# Side-chain replacements in a minibinder against a GST N-terminal domain-containing protein

The starting design was a helical minibinder of 91 residues, and it had no reliably predicted position on its target, a GST N-terminal domain-containing protein from Oceanicoccus. All structures and binding effects described here were computed, and none was measured.

Target sequence (possibly one domain of the protein): MNKKAKNFIPLILFIAVFLLLQNWWRVDLVLNPISTESINEEAVVMYSTNWCPYCRKARLFFRQANIPYTEYDVEKSARAYEEYQRISGRGVPVIVIGDKVVQGFDKQAIRRALADNNP

Starting design: SKGEFKEELEKIFKRYLAMGYSPENAFEYTFHNGMYAIMGLMIKMIVLDEEGKLSEKELEEYDEEIAQRIIDLIEFTIDFIKYMKELKKAQ

Computed backbone of the complex, before any changes:
Amino acid sequence: MNKKAKNFIPLILFIAVFLLLQNWWRVDLVLNPISTESINEEAVVMYSTNWCPYCRKARLFFRQANIPYTEYDVEKSARAYEEYQRISGRGVPVIVIGDKVVQGFDKQAIRRALADNNP
Amino acid sequence: SKGEFKEELEKIFKRYLAMGYSPENAFEYTFHNGMYAIMGLMIKMIVLDEEGKLSEKELEEYDEEIAQRIIDLIEFTIDFIKYMKELKKAQ
């Protein structure tokens, strides 16, 4: 085996495992779909920034789950930042579903908050 | 540096919990931080080796540290699984 292959094989395997783990949520959505019939655009609000990796993951999750949401950038809107502070936001994203505030991209908390808000 | 990386992971996990994150989310964020750190060390080793800056002994030291960090991450994960099982029993 050549020198380059010896050095790169463990890295490629590690990256492959990492990518599989990072994308497991897509498989979970296929196996455990979220009901979106009663979710309207105003029910889910996300406070974010454009540079935040977990905000990007949240956008992908909402898109694939077909969850409508409204997003506010806390660095571009003073009003959004004031509301973010009022709800005791810590880090980004912060996801508000009805009267529930989810700190961070927490898929299980999001699922629970959606279920509680779906009579 | 046996267990040092695990201690760093535990500090990160506790910080996420203090920020109000659920145990599951705090673990996920911490695990991803750990994976990135290991990947960065692997890339650093490869770059320095390609530049001819590492002796055979230094390569072995990188290999050992990378392996130990992977073990630390696995042990951290096992500890989290045990923690969640205890929470389930308390319910």

Each variant was built on and compared with the template, meaning the best design up to that point. All replacements were in the binder.

## 1. Position 29

Y to F at position 29 removed a hydroxyl from helix 2, where no contacts could yet be assigned. The variant was predicted to bind the target worse and was discarded. Its placement also remained uncertain, leaving the loss unexplained.

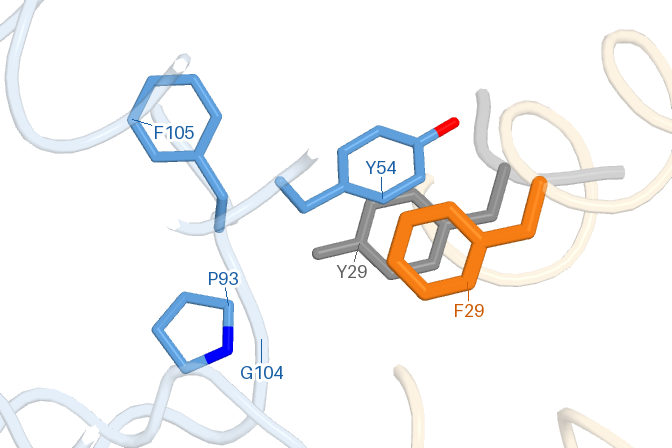
Y to F at position 29 near target Y54 and F105, with the old side chain gray, the new one orange and target residues blue. Dashes in these pictures mark polar contacts in a single prediction; the text follows the consensus of the predictions, so the two can differ.

## 2. Positions 35 and 50

M to L at position 35 accompanied E to Q at position 50, both in helix 2 and without known contacts. According to the prediction, the pair weakened the binder's hold, and it was dropped. With no dependable pose, the effects of branching and lost charge could not be separated.

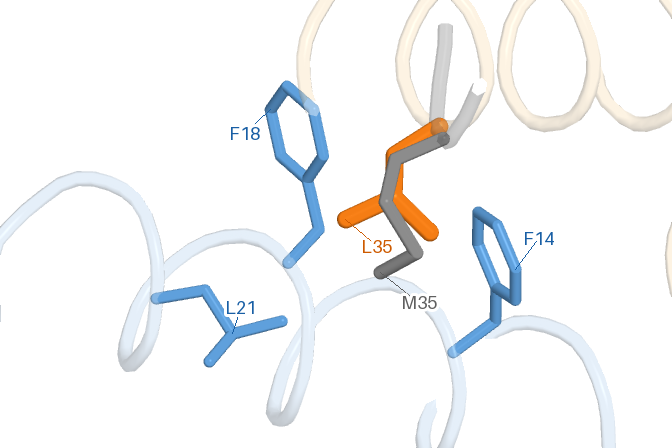
M to L at position 35, with target F14, F18 and L21.

## 3. Position 20

G to Q at position 20 added a polar side chain to a loop with no established contacts. The net effect on computed binding was about nil, and the template was unchanged. The binding mode stayed unresolved.

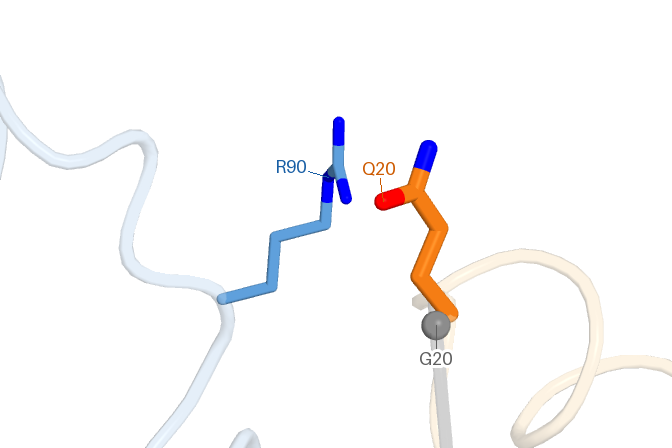
G to Q at position 20, with target R90.

## 4. Position 38

I to V at position 38 shortened a hydrophobic side chain in helix 2, whose partners were unknown. The variant was predicted to bind about as well and was not adopted. It too lacked a settled pose.

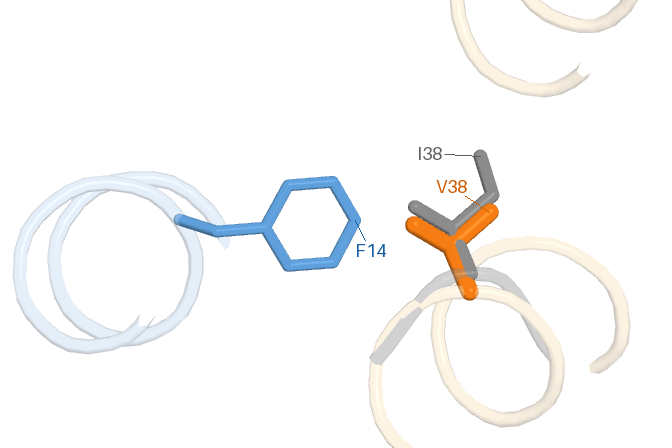
I to V at position 38, with target F14.

## 5. Position 28

E to N at position 28 made a helix 2 residue with no assigned contacts shorter and neutral. In the prediction this impaired binding, so E28 stayed. The placement was too uncertain to suggest a reason.

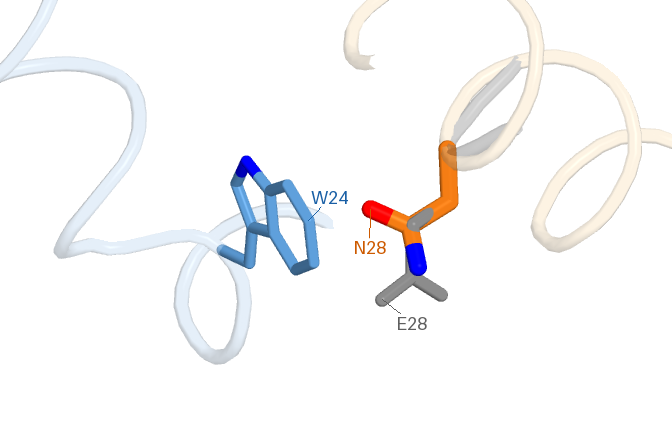
E to N at position 28, with target W24 and the old binder superposed on the new pose.

## 6. Position 21

Y to L at position 21 removed an aromatic ring from the loop before helix 2, again without known partners. The direction of predicted binding was downward, and the replacement was discarded. No reliable interface emerged to explain it.

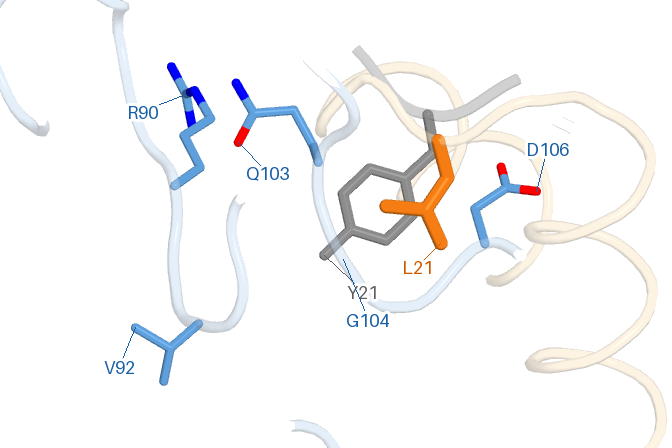
Y to L at position 21, with target R90, Q103 and G104.

## 7. Position 45

M to R at position 45 placed a positive charge in helix 2, at a residue with no defined contacts. The variant was predicted to bind better and became the template. The binder now had a credible pose, in which R45 only grazed target N7. So light a contact hardly explained the gain, although exchanging a hydrophobic side chain for a charged one may have disfavored competing placements.

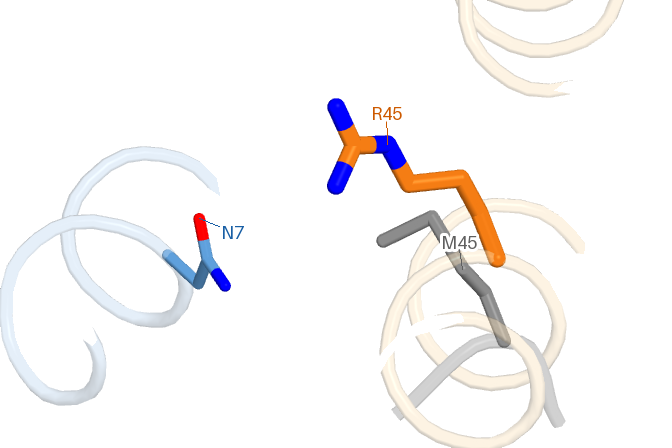
M to R at position 45, with target N7.

## 8. Position 31

F to L at position 31 reduced a helix 2 side chain that had rested against target L21. According to the prediction, the binder held the target better, and the replacement was kept.

Binder L31 made only marginal contact with target L21, which now packed against binder M35. The backbone of binder M19 gained a hydrogen bond to target R90, while binder E50 lost a salt bridge to target K4. The smaller side chain may have let the helix settle differently against the target.

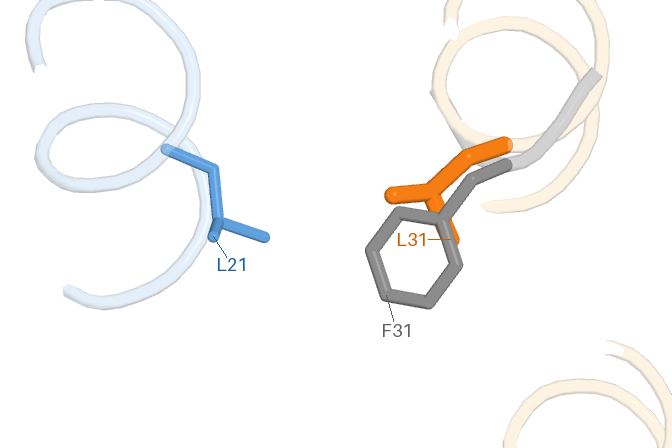
F to L at position 31, with target L21.

## 9. Position 82

K to E at position 82 reversed a charge in helix 3, at a residue with no persistent target contact. Computed binding showed no clear movement, and the template stood. E82 was equally uninvolved, consistent with a position outside the interface.

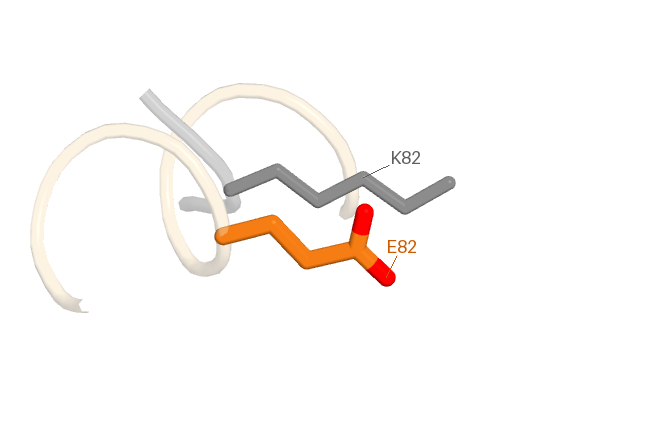
K to E at position 82, with no target residue close enough to be drawn.

## 10. Position 32

H to D at position 32 altered a helix 2 residue that had packed against target F18 and Q22 and hydrogen-bonded to target Q22 and Y54. The variant was predicted to bind better and became the template.

D32 gave up the packing but kept both hydrogen bonds and added a salt bridge to target K57. The backbone bond from binder M19 to target R90 disappeared. A carboxylate probably suited this polar patch because it could accept hydrogen bonds while also pairing with the lysine.

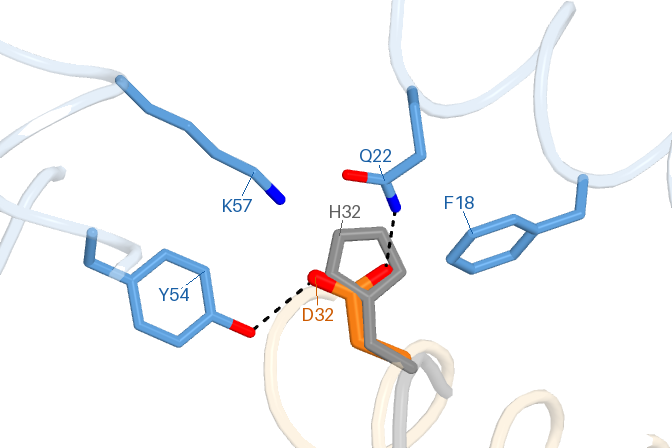
H to D at position 32, with target F18, Q22, Y54 and K57.

## 11. Position 29

Y to F at position 29 was tested on the new template, where the tyrosine lay against target Y54 and hydrogen-bonded to the backbone of target F105. The prediction made the binder far worse at holding the target, and Y29 was retained.

F29 still packed against target Y54 but had no hydroxyl to reach the backbone. That bond was probably an important anchor, and the return of the bond between binder M19 and target R90 did not compensate.

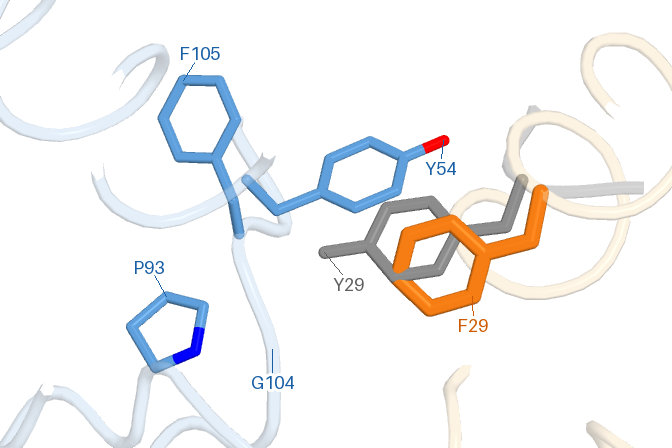
Y to F at position 29, with target Y54, P93, G104 and F105.

## 12. Position 33

N to D at position 33 charged a helix 2 residue that had no lasting target contact. Predicted binding fell steeply, and the variant was discarded. D33 formed no stable contact either, so contacts did not explain the result. A second negative charge beside binder D32 may have been costly to accommodate.

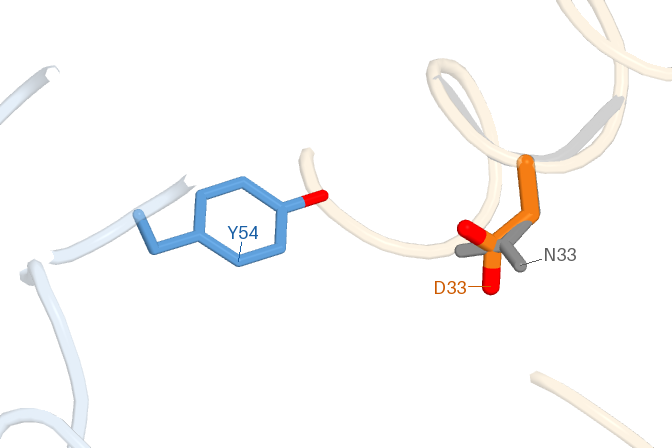
N to D at position 33, with target Y54.

## 13. Position 36

Y to F at position 36 removed the hydroxyl from a helix 2 ring that had packed against target F18. The variant was predicted to bind about as well and was not carried forward. F36 had no consistent target contact, suggesting that this packing contributed little.

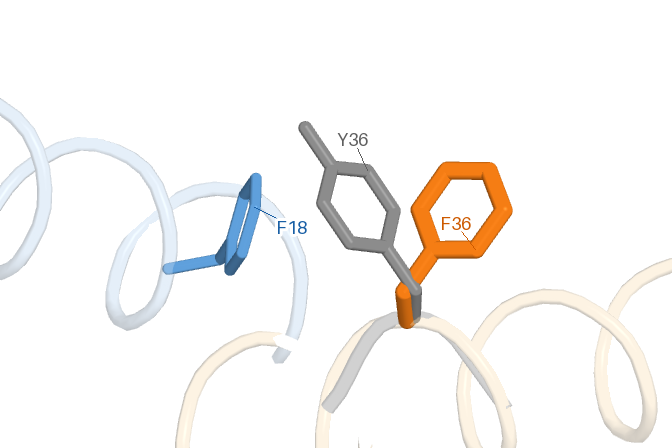
Y to F at position 36, with target F18.

## 14. Positions 24 and 50

E to F at position 24 was combined with E to A at position 50, both in helix 2. The glutamates had brushed target Q108 and F8, respectively. According to the prediction, the pair loosened the binder's hold, and it was dropped. Neither new residue kept a regular contact. Losing two negative charges near a lysine-bearing surface may have mattered, but neither replacement was tested alone.

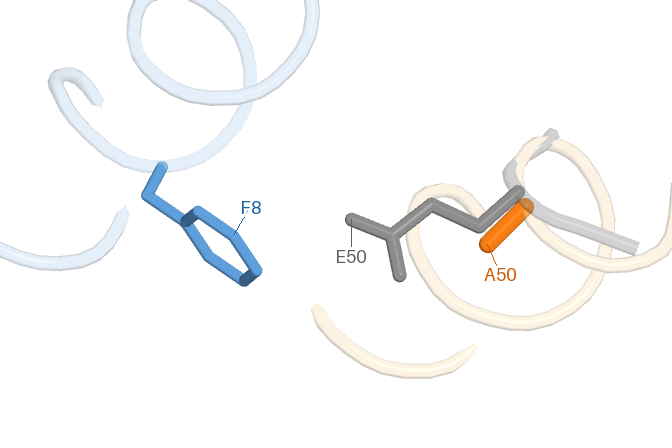
E to A at position 50, with target F8.

## 15. Position 29

Y to H at position 29 put a smaller, polar ring in place of the tyrosine that contacted target Y54 and the backbone of target F105. The computed effect on binding was unfavorable, and the template stood. Like phenylalanine, histidine preserved the packing but lost the hydrogen bond. Although able to donate such a bond, it was probably too short to make this one.

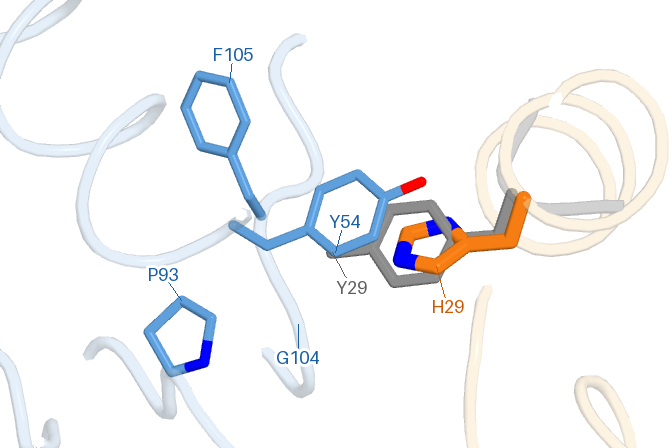
Y to H at position 29, with target Y54, P93, G104 and F105.

## 16. Position 21

Y to M at position 21 changed the loop residue that had lain against target Q103 and G104. The variant was predicted to bind worse and was discarded.

M21 only skimmed target Q103 and D106, although the backbone of binder S22 gained a hydrogen bond to target D106. Together with the earlier leucine result, this suggested that a flat ring covered the surface around target G104 better than an aliphatic chain.

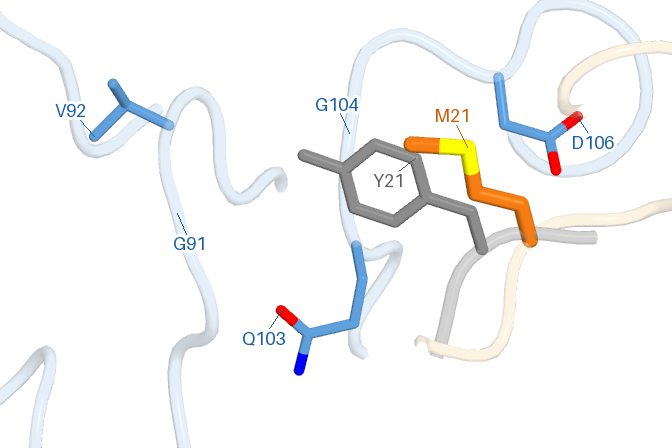
Y to M at position 21, with target Q103, G104 and D106.

## 17. Positions 25 and 35

N to E at position 25 accompanied M to L at position 35, both in helix 2. N25 had hydrogen-bonded to the backbone of target F105 and packed against target D106, while M35 had nestled against target F14, F18 and L21. In the prediction the binder held the target far worse, and both replacements were dropped.

The variant no longer had a dependable pose. Glutamate may have been repelled by target D106, or branched leucine may have fitted less well than flexible methionine. Leucine at this position was only ever tested in pairs, so the cause remained open.

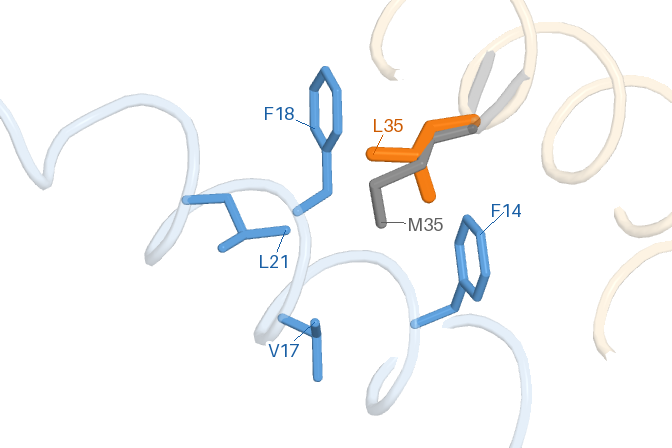
M to L at position 35, with target F14, F18 and L21 and the variant superposed on the earlier design's pose.

## 18. Positions 20 and 46

G to Q at position 20, in the loop, was combined with I to V at position 46, in helix 2. G20 had grazed target Q103, and I46 had packed against target F8 and L11. Predicted binding moved upward, and the variant became the template.

Q20 lightly touched target R90 and Q103, while V46 packed against target F8 alone. These contacts offered no clear explanation. The glutamine had been neutral by itself, but on a template without a defined pose, so neither replacement could be credited.

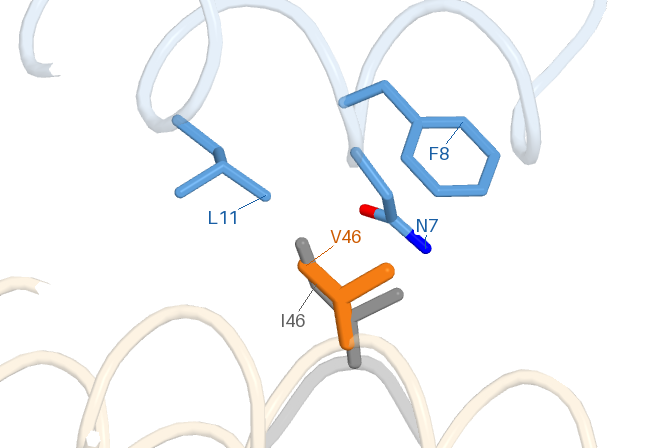
I to V at position 46, with target N7, F8 and L11.

## 19. Positions 15 and 46

R to E at position 15, in helix 1, accompanied V to I at position 46. R15 had no persistent target contact, and V46 had rested on target F8. The variant was predicted to bind worse and was discarded.

E15 remained out of contact, whereas I46 reached target N7, F8 and L11. The broader packing thus brought no net benefit. Valine may have fitted better, but the charge reversal could equally have caused the loss.

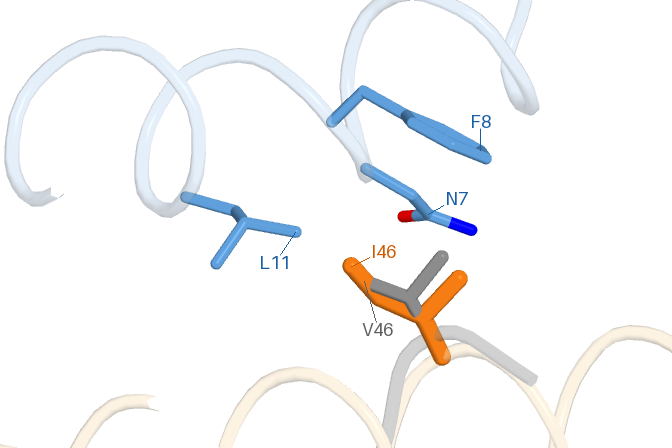
V to I at position 46, with target N7, F8 and L11.

## The final design and what the target favored

The best design was variant 18, which carried G to Q at position 20, F to L at position 31, H to D at position 32, M to R at position 45 and I to V at position 46. It was predicted to bind far better than the starting design, with a confidently modelled interface.

Final design: SKGEFKEELEKIFKRYLAMQYSPENAFEYTLDNGMYAIMGLMIKRVVLDEEGKLSEKELEEYDEEIAQRIIDLIEFTIDFIKYMKELKKAQ

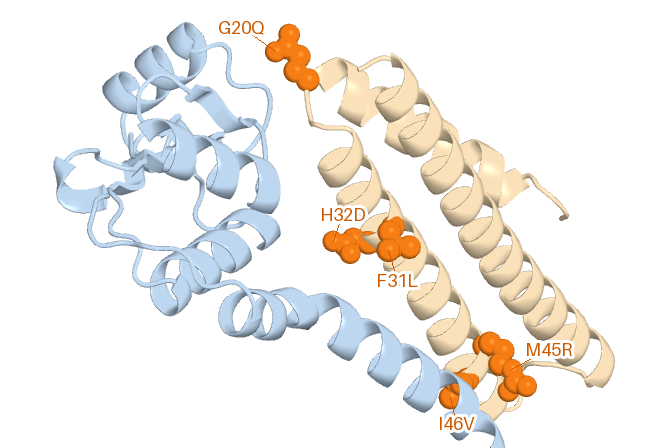
The final complex, with the target pale blue, the binder pale orange and side chains that differ from the start as orange spheres.

The predictions favored a hydrophobic face on binder helix 2, laid along the target's N-terminal helical stretch. Binder M35, I38, M39, M42, I43 and V46 together covered target F8, P10, L11, F14, I15 and F18, with binder I70 from helix 3 also meeting target F14. Several of these positions were never varied, so their importance was inferred from the model alone. At the end of this face, binder D49 hydrogen-bonded to target N7, and binder E50 packed against target K4 and F8.

The clearest predicted preferences lay beside that face. Binder position 29 favored tyrosine, with a ring for target Y54 and a hydroxyl for the backbone of target F105. Position 32 favored aspartate for target Q22, Y54 and K57, and position 21 favored tyrosine against target Q103 and G104. Binder N25 also bonded to the backbone of target F105, binder S22 bonded to target D106, and binder E28 paired with target K107. Leucine at binder position 31 and arginine at 45 were favored despite making little contact.

The predictions argued against removing the hydroxyl at binder position 29, using leucine or methionine at 21, placing aspartate at 33, or combining glutamate at 25 with leucine at 35.